Side-chain substitutions in a nanobody modelled against a Fulvivirga DUF4262 protein

The starting design was a 113-residue nanobody that sat with all three complementarity-determining regions (CDRs) against its target, a DUF4262 domain-containing protein from Fulvivirga. All structures and binding outcomes were computational estimates, and none was measured. Residues were numbered sequentially along each chain, without an antibody numbering scheme.

Target sequence: MTSEEKIVSDIKSYGWHIISVFEGSESYQFSYTIGLYRTYNVPELVISGLPREISCSILSHIVEDIKSGKRVGANMKSADYIEGYSCYFGLVDKPKYAEYFGKALWYYNGDNFPMLQCVWPNSDNLFPWETKMVFNQDILFNN

Starting nanobody sequence: QVQLQESGGGLVQPGGSLRLSCAASGTISRNDIMGWYRQAPGKERELVASIAGDDLISYAESVEGRFTISRDNVKNTLYLQMNSLKPEDTAMYYCRDYLRNSWGQGTQVTVSS

Here is the predicted structure of the unmutated complex.
Amino acid sequence: MTSEEKIVSDIKSYGWHIISVFEGSESYQFSYTIGLYRTYNVPELVISGLPREISCSILSHIVEDIKSGKRVGANMKSADYIEGYSCYFGLVDKPKYAEYFGKALWYYNGDNFPMLQCVWPNSDNLFPWETKMVFNQDILFNN
Amino acid sequence: QVQLQESGGGLVQPGGSLRLSCAASGTISRNDIMGWYRQAPGKERELVASIAGDDLISYAESVEGRFTISRDNVKNTLYLQMNSLKPEDTAMYYCRDYLRNSWGQGTQVTVSS
């Protein structure tokens, strides 16, 4: 089964699919969703800089909340997804799509879908724009 | 500030076992996201295993079934139990705390025939 066939099958069967991409020379590892927009009329989600299984667990938790009627939107904070820490949701800039979300661009036949990045904080609950601490997390929007 | 210190590396024959420890100088929470990385000579650093919470654990395919990550929040220590060691496991092993972006100095593991 090709990766494209798996994406289509998962979206038909479960409503969404996760893509995980290994760290590259100019980007940290990341995971993102495909199908949330089509299935639930909500933005797709992306997490940068965390291990695959941890990212998948966080994304799955967010999706279960969406299914239960909770809203996740741009400029929102939530303490529900990493225990003890707040996450921030930022709307990803469209120019970032070609570099990061090739399978989503394929599935939607273009970039006419929204993407939110779930940004995790440092151990002091500070986000990358609030501290000089170096994060191994790519930020895909202007804040 | 939390500092990380690895220990438990050494020279071992193929098929042998080692247990790596990563001691933290301060309290590490069960909520912290931590991992073990390794870097072989001439190769890029790669994630070997990671842990978040009590039971969210991930392994690289090359070590799954042979390595076990765990932690003891009372002792503030992260562990990597390495069984059935192979020459390709030879590397410097590093412990990491993701939310602190903290790395240990590393401990050398050498598996020689």
């Amino acid at each position: 089964m090709t990766s494209e066939e798996k994406i289509v099958s998962d979206i038909k069967s479960y409503g969404w699919h996760i893509i995980s991409v290994f760290e590259g020379s100019e980007s940290y590892q990341f995971s993102y969703t495909i199908g949330l927009y089509r299935t639930y009329n909500v933005p797709e989600l992306v997490i940068s800089g965390l291990p695959r299984e941890i990212s998948c667990s966080i994304l799955s938790h967010i999706v279960e909340d969406i299914k239960s009627g909770k809203r996740v939107g741009a400029n929102m904070k939530s303490a529900d997804y990493i225990e003890g820490y707040s996450c921030y949701f930022g709307l990803v800039d469209k120019p970032k799509y070609a570099e990061y979300f090739g399978k989503a661009l394929w599935y939607y036949n273009g970039d006419n879908f929204p993407m939110l990045q779930c940004v995790w904080p440092n151990s002091d609950n500070l986000f990358p724009w609030e501290t000089k601490m170096v994060f191994n997390q790519d930020i895909l929007f202007n804040n | 500030q939390v500092q990380l210190q690895e220990s438990g590396g050494g020279l071992v024959q193929p098929g042998g076992s080692l247990r790596l420890s990563c001691a933290a100088s301060g309290t590490i929470s069960r909520n912290d996201i931590m991992g073990w990385y390794r870097q072989a000579p001439g190769k890029e650093r790669e994630l070997v295993a990671s842990i978040a919470g009590d039971d969210l654990i991930s392994y690289a395919e090359s070590v799954e079934g042979r390595f076990t990550i765990s932690r003891d929040n009372v002792k503030n220590t992260l562990y990597l139990q390495m069984n059935s060691l192979k020459p390709e496991d030879t590397a410097m092993y590093y412990c990491r705390d993701y939310l602190r972006n903290s790395w240990g100095q590393g401990t050398q593991v050498t598996v020689s025939s």

In CDR1, Asn31 hydrogen-bonded to the backbone of target Glu83, Asp32 hydrogen-bonded to target Tyr85, and Ile33 lay against target Leu50 and Ile54. The binder's framework Leu47 and CDR2 Ser50 met target Pro51, while Ala52, Leu56 and Ser58 of CDR2 covered the target's helical Glu53, Ile54 and Ser57. CDR3 rested on the target's loops through Arg96, Tyr98, Leu99, Arg100 and Asn101. In each trial, a script introduced mutations into the template, the best design so far, and the variant was compared with it.

In trial 1, p.Arg100His appeared detrimental to predicted binding. Arg100 of CDR3 had rested against target Ser123. The shorter histidine may have covered that residue less well in this background, but the variant could not be placed reliably, and it was dropped.

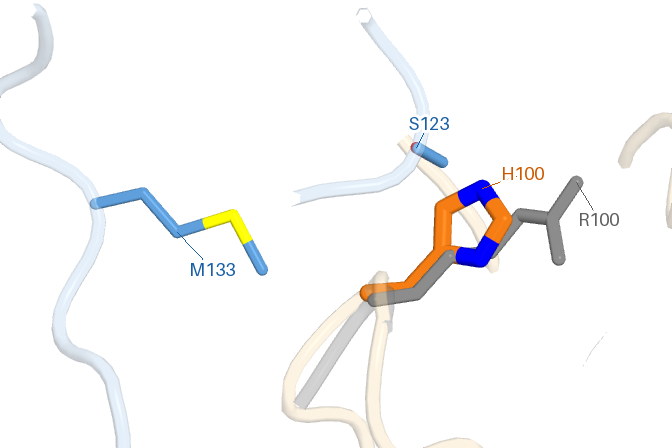
The p.Arg100His mutation, with the old side chain in gray, the new one in orange, and target Ser123 and Met133 in blue. Dashes in these pictures mark polar contacts in a single prediction; some don't hold up in repeat predictions, and the text doesn't count them.

The p.Leu99Lys variant of trial 2 was predicted to bind the target far worse. Binder Leu99 had nestled among target Tyr85, Trp120, Asn122 and Ser123, with a main-chain hydrogen bond to the backbone of that serine. No dependable pose emerged, but lysine plausibly paid a penalty for bringing a charge, normally surrounded by water, into a partly aromatic site. Leucine was retained.

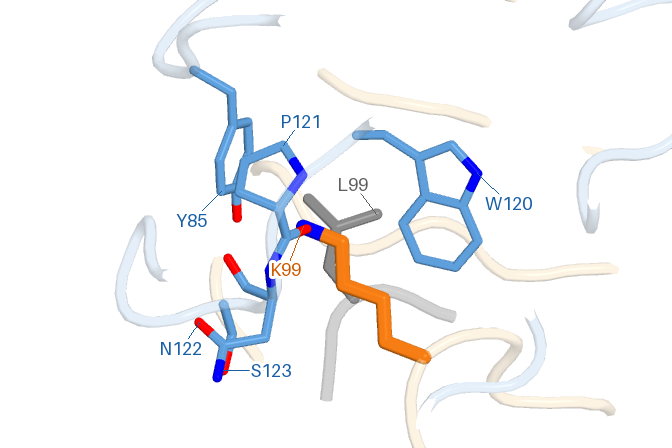
The p.Leu99Lys mutation beside target Tyr85, Trp120, Asn122 and Ser123.

In trial 3, p.Ile33Trp was a large computed loss for binding. Ile33 of CDR1 had made nonpolar contact with target Leu50 and Ile54. Tryptophan is also hydrophobic, so its bulk was the likelier difficulty, although its position remained uncertain. The template was unchanged.

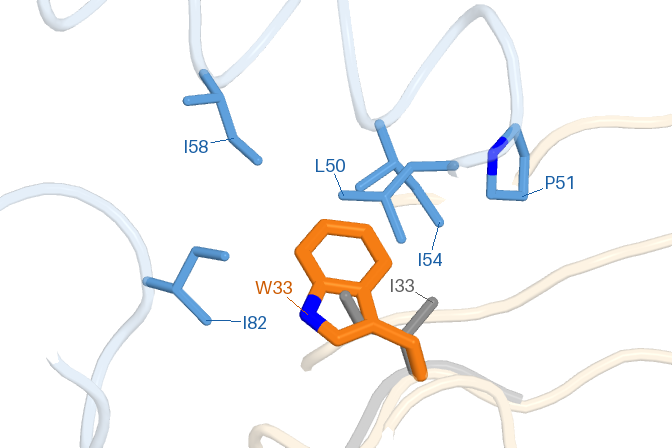
The p.Ile33Trp variant laid onto the template's pose, with target Leu50, Pro51, Ile54, Ile58 and Ile82.

Trial 4 combined p.Asn31Asp, p.Ile33Met and p.Ile51Tyr, which, according to the prediction, made the binder much worse at holding the target. Aspartate put a negative charge where Asn31 had touched the acidic target Glu83, and methionine replaced the branched side chain lying on target Leu50 and Ile54. Binder Ile51 had only grazed target Ile54. Charge repulsion or disturbed packing could have contributed, but the discarded variant gave no trustworthy complex in which to examine either.

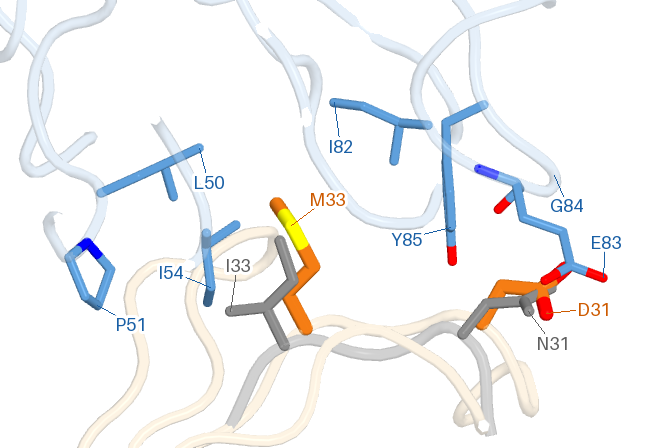
The p.Ile33Met and p.Asn31Asp mutations near target Leu50, Ile54, Glu83 and Tyr85.

In trial 5, p.Leu56Phe, p.Tyr98Ser and p.Leu99Ile were together likely a major setback for modelled binding, and none was kept. Serine removed the ring that had covered target Leu50 and Pro51, isoleucine altered the branching beside target Tyr85 and Trp120, and phenylalanine added bulk by target Ile54 and Ser57. Three packing sites changed at once and the new contacts were unresolved, so no single mutation could be blamed.

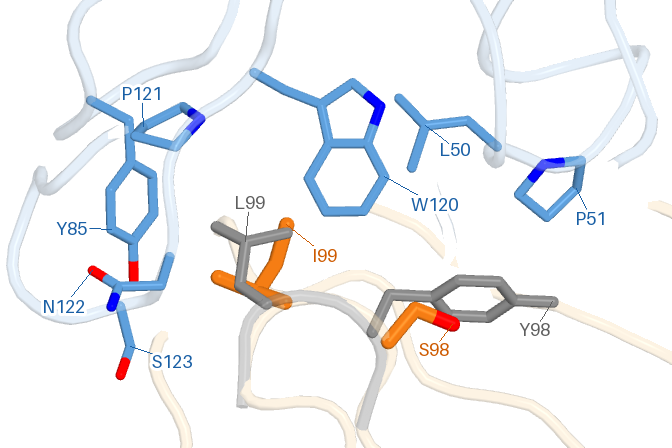
The p.Leu99Ile and p.Tyr98Ser mutations overlaid on the template's pose, with target Leu50, Pro51, Tyr85 and Trp120.

Trial 6 introduced p.Asn31Met, p.Ser50Ile and p.Leu99Tyr, which appeared strongly detrimental to binding in the calculation. Methionine lacked the amide that had bonded to the backbone of target Glu83. Isoleucine may have crowded target Pro51, and a rigid tyrosine may have been too large for the space beside target Trp120. The variant had no well-defined placement and was set aside.

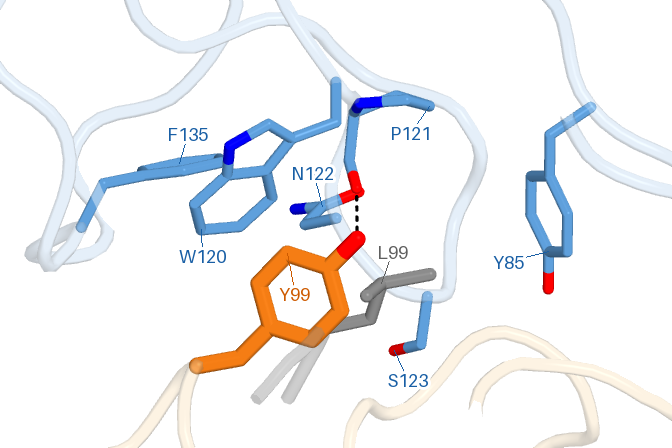
The p.Leu99Tyr mutation among target Tyr85, Trp120, Ser123 and Phe135.

The variant of trial 7, carrying p.Asn31Leu, p.Asp32Asn and p.Ser50Thr, was expected to bind about as well as the template, which it did not replace. Binder Leu31 made no steady contact, but Asn32 took over the hydrogen bond to the backbone of target Glu83, in place of Asp32's bond to target Tyr85. Binder Thr50 still touched target Pro51. Elsewhere, binder Arg96 and Leu99 lost contact with target Asn136 and Asn122, respectively. The transfer of a bond between neighbours may have cushioned these losses.

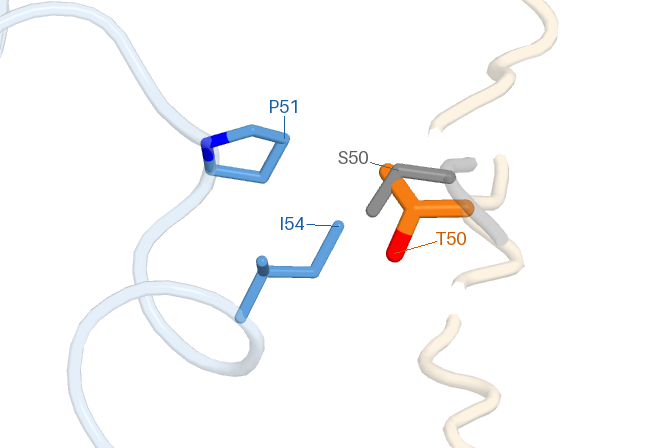
The p.Ser50Thr mutation next to target Pro51 and Ile54.

In trial 8, p.Asn31Ser, p.Ala52Asn and p.Tyr98His amounted to a heavy predicted loss for binding and were rejected. Serine shortened the side chain that had reached target Glu83, asparagine put a larger, polar group where alanine had met target Ile54, and histidine offered a smaller, more polar ring to target Leu50 and Pro51. A poorer match to this nonpolar patch was a reasonable inference, though the binding geometry was uncertain.

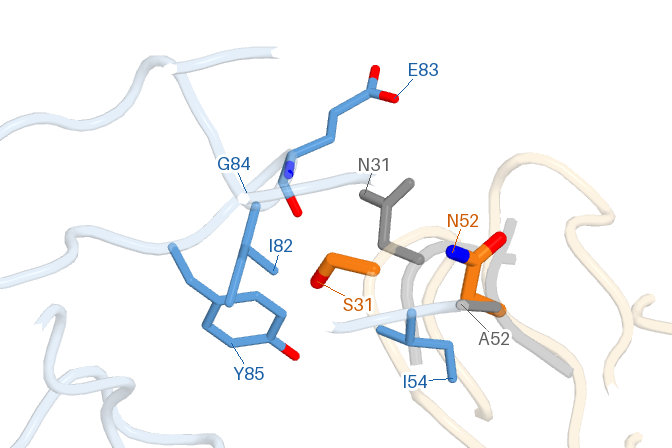
The p.Asn31Ser and p.Ala52Asn mutations superimposed on the template's pose, with target Ile54, Glu83 and Tyr85.

Trial 9 tested p.Ser50Leu, p.Ile51Tyr and p.Leu56Gln, which by the prediction left the binder far less able to hold the target. These CDR2 mutations enlarged the residue facing target Pro51, enlarged its neighbour, and replaced the leucine on target Ile54 and Ser57 with a polar amide. Crowding and lost hydrophobic contact were both possible, but no reliable arrangement was obtained. The template stood.

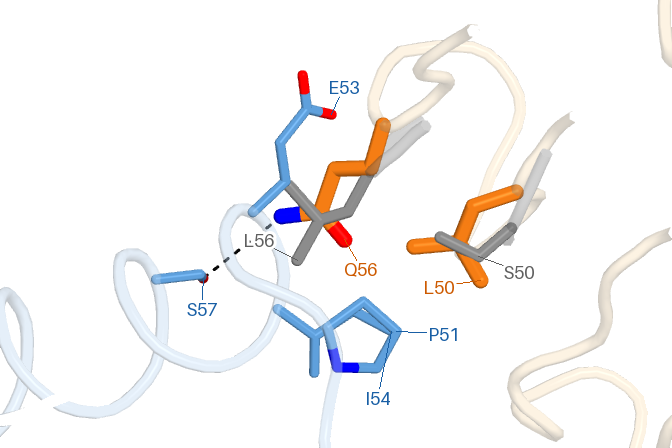
The p.Leu56Gln and p.Ser50Leu mutations with target Pro51, Glu53, Ile54 and Ser57.

In trial 10, the combination of p.Asn31Glu, p.Leu56Arg and p.Tyr98Trp was likely a severe setback for computed binding. Glutamate brought a like charge toward target Glu83, arginine replaced a nonpolar contact on the target helix with a charged group, and tryptophan enlarged the ring that had lain over target Leu50 and Pro51. Their effects could not be separated, nor the variant confidently positioned, and it was abandoned.

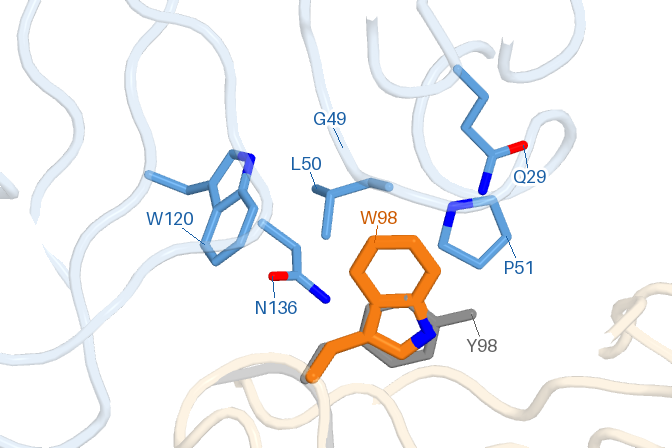
The p.Tyr98Trp mutation laid onto the template's pose, with target Gly49, Leu50, Pro51 and Trp120.

The mutations of trial 11, p.Arg96Gln, p.Leu99Ser and p.Asn101Asp, appeared highly detrimental to predicted binding. In CDR3, Arg96 had touched target Asn136, and Asn101 had hydrogen-bonded to the backbone of target Val134. The new contacts could not be established, but serine probably left the space by target Tyr85 and Trp120 underfilled, and aspartate lacked asparagine's hydrogen-bond donor. The starting design remained the template.

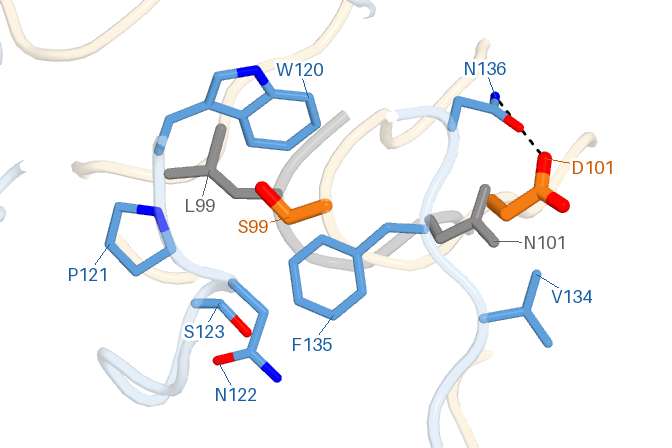
The p.Leu99Ser and p.Asn101Asp mutations near target Trp120, Ser123, Val134 and Asn136.

The p.Leu99Met variant of trial 12 was predicted to bind the target better, and it became the template. Binder Met99 preserved the contacts with target Tyr85, Trp120 and Ser123, including the backbone hydrogen bond, and touched target Ile82 in place of Asn122. Binder Arg96 largely drew away from target Asn136. As the only mutation, methionine accounted for the gain, perhaps because a flexible, unbranched chain could follow the aromatic surface without the charge carried by lysine.

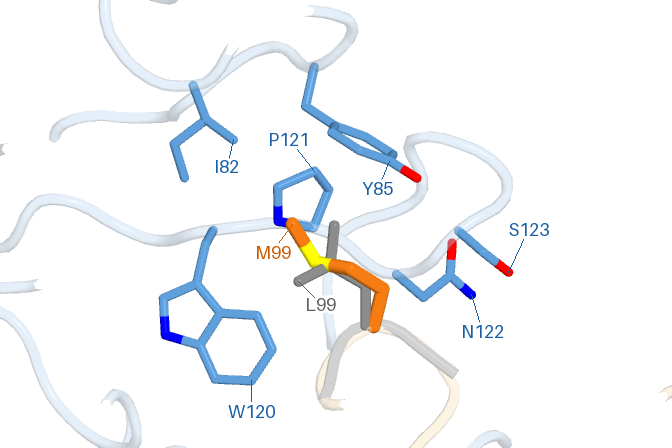
The p.Leu99Met mutation among target Ile82, Tyr85, Trp120, Asn122 and Ser123.

In trial 13, p.Ser58Leu was a loss for modelled binding. In the new template, Ser58 of CDR2 both touched and hydrogen-bonded to target Glu53. Leucine kept the contact and also reached target Ile54, but could not form the bond. The added packing apparently did not repay the loss of a hydroxyl beside a carboxylate, and serine stayed.

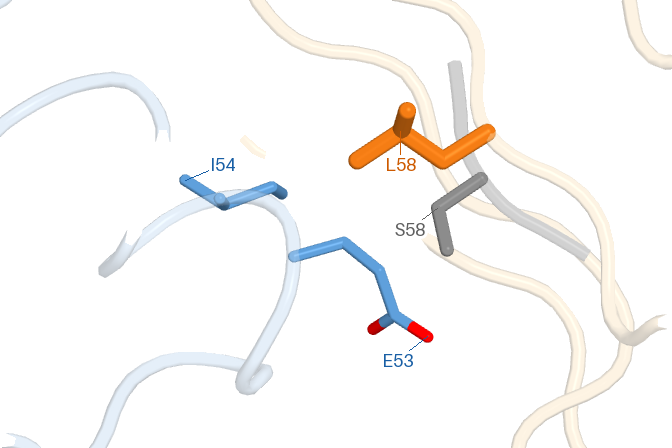
The p.Ser58Leu mutation beside target Glu53 and Ile54.

Trial 14 brought together p.Asn31Tyr, p.Gly53His and p.Arg96Lys, which, according to the prediction, made the binder better at holding the target. Binder Asn31 had lain against target Glu83 and Tyr85 in this template, and Tyr31 extended that coverage to target Gly84. His53 of CDR2 also met target Glu83, whereas glycine had made no steady contact. Binder Lys96, like the arginine before it, only brushed target Asn136. Broader packing on this target loop seemed the likeliest explanation, although no mutation was isolated. All three were carried forward.

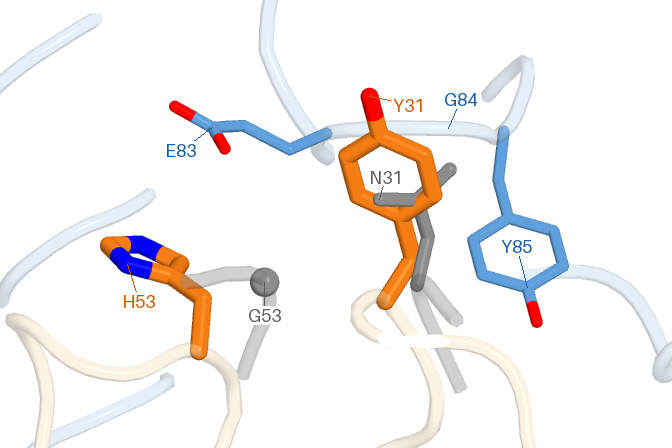
The p.Asn31Tyr and p.Gly53His mutations with target Glu83, Gly84 and Tyr85.

In trial 15, p.Tyr31Ser, p.Asp32Tyr and p.Met99Val were likely a large setback for predicted binding and were not adopted. They removed the ring lying along target Glu83 to Tyr85, replaced the aspartate bonded to target Tyr85, and shortened the side chain reaching target Trp120. No firm pose was found, but all three original residues had engaged target Tyr85, so the fit around it may have suffered from several sides.

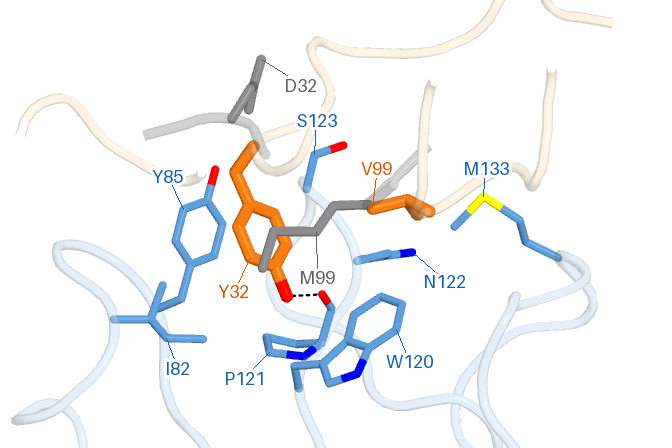
The p.Met99Val and p.Asp32Tyr mutations near target Ile82, Tyr85, Trp120 and Ser123.

Trial 16 comprised p.Tyr31Asn, p.Met99Leu and p.Asn101Asp, which appeared very detrimental to computed binding. Binder Asn31 regained its bond to the backbone of target Glu83 but gave up target Gly84 and Tyr85, while Leu99 met the same residues as methionine had. Binder Asp101 kept a hydrogen bond to target Asn136 and lay against target Val134 and Phe135, but lost asparagine's bond to the Val134 backbone. That loss may have compounded the reversal of two earlier mutations. The template was retained.

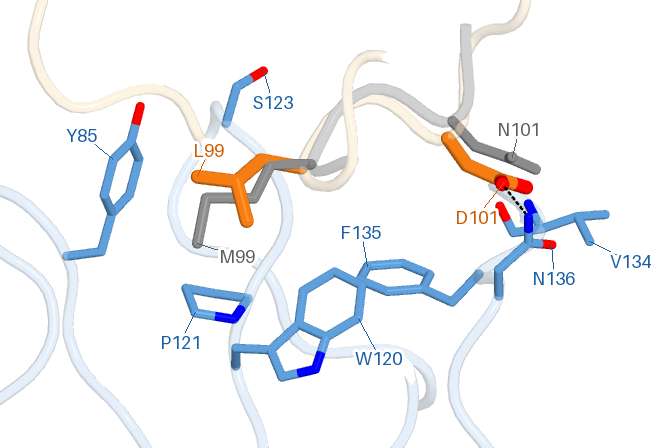
The p.Met99Leu and p.Asn101Asp mutations with target Tyr85, Trp120, Val134, Phe135 and Asn136.

The p.Tyr31Arg variant of trial 17 was expected to bind the target worse. Binder Arg31 formed a salt bridge with target Glu83 but no longer covered Gly84 or Tyr85. Binder His53 gained a hydrogen bond to the backbone of target Tyr81, and both it and Met99 reached target Ile82, while binder Ser50 left target Pro51 and Met99 left target Asn122. The ring's fit along the loop was apparently worth more than the charge pair and other new contacts, and tyrosine was kept.

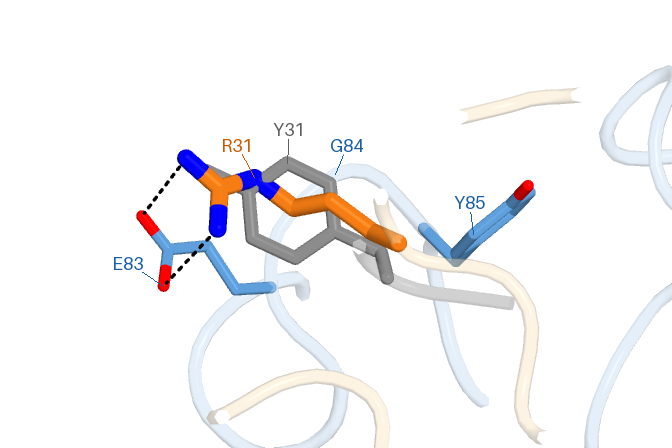
The p.Tyr31Arg mutation beside target Glu83, Gly84 and Tyr85.

In trial 18, p.Asp54Glu, p.Tyr98Trp and p.Arg100His were a predicted gain for binding and entered the template. Binder Trp98 still covered target Leu50 and Pro51, but also reached target Trp120 and hydrogen-bonded to the backbone of target Gly49, presumably through its indole nitrogen. Binder His100 added a hydrogen bond to the existing contact with target Ser123. Neither acid at binder position 54 made steady contact. Binder Met99 lost contact with target Asn122, and Asn101 lost its bond to target Asn136. The new CDR3 interactions probably outweighed these losses, but context seemed to matter: p.Arg100His alone had been unfavorable in the starting design, and p.Tyr98Trp had belonged to the much poorer variant of trial 10.

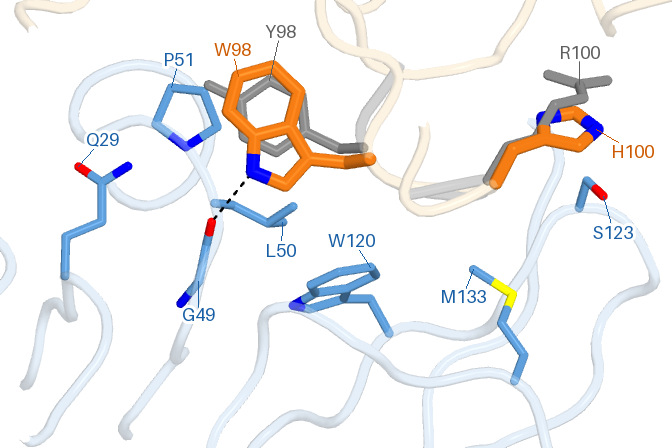
The p.Tyr98Trp and p.Arg100His mutations with target Gly49, Leu50, Pro51, Trp120 and Ser123.

This variant was the best overall, with a confidently modelled interface and far better predicted binding than the starting design. It carried p.Asn31Tyr, p.Gly53His, p.Asp54Glu, p.Arg96Lys, p.Tyr98Trp, p.Leu99Met and p.Arg100His.

Final nanobody sequence: QVQLQESGGGLVQPGGSLRLSCAASGTISRYDIMGWYRQAPGKERELVASIAHEDLISYAESVEGRFTISRDNVKNTLYLQMNSLKPEDTAMYYCKDWMHNSWGQGTQVTVSS

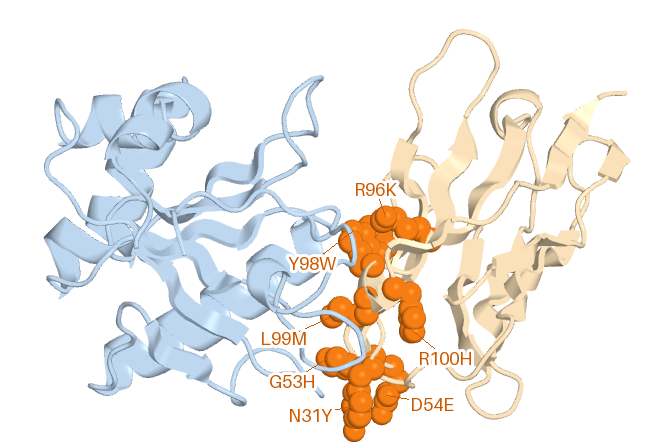
The whole final complex, with the target in pale blue, the binder in pale orange, and the side chains that differ from the start as orange spheres.

Taken together, the predictions favored a hydrophobic centre bordered by hydrogen bonds, several of them to the target's backbone. At binder position 99, they preferred flexible, nonpolar methionine to leucine against target Tyr85 and Trp120. At position 98, a large aromatic residue suited target Leu50 and Pro51, with tryptophan favored in a combination that included His100. Binder Ile33, Ala52 and Leu56 covered target Ile54, while Leu47 and a small residue at position 50 met target Pro51. Around this centre, the best design placed the rings of Tyr31 and His53 against target Glu83, and used Asp32, Ser58, His100 and Asn101 as polar partners for target Tyr85, Glu53, Ser123 and the Val134 backbone, respectively.

The predictions for single mutations argued against lysine at binder position 99, tryptophan at 33, leucine at 58, arginine in place of Tyr31, and histidine at 100 in the otherwise unchanged starting design. Less directly, the combinations disfavored acidic residues at 31 and 101, bulky residues at 50 and 51, polar or charged replacements at 52 and 56, smaller side chains at 98, and short, beta-branched or aromatic ones at 99.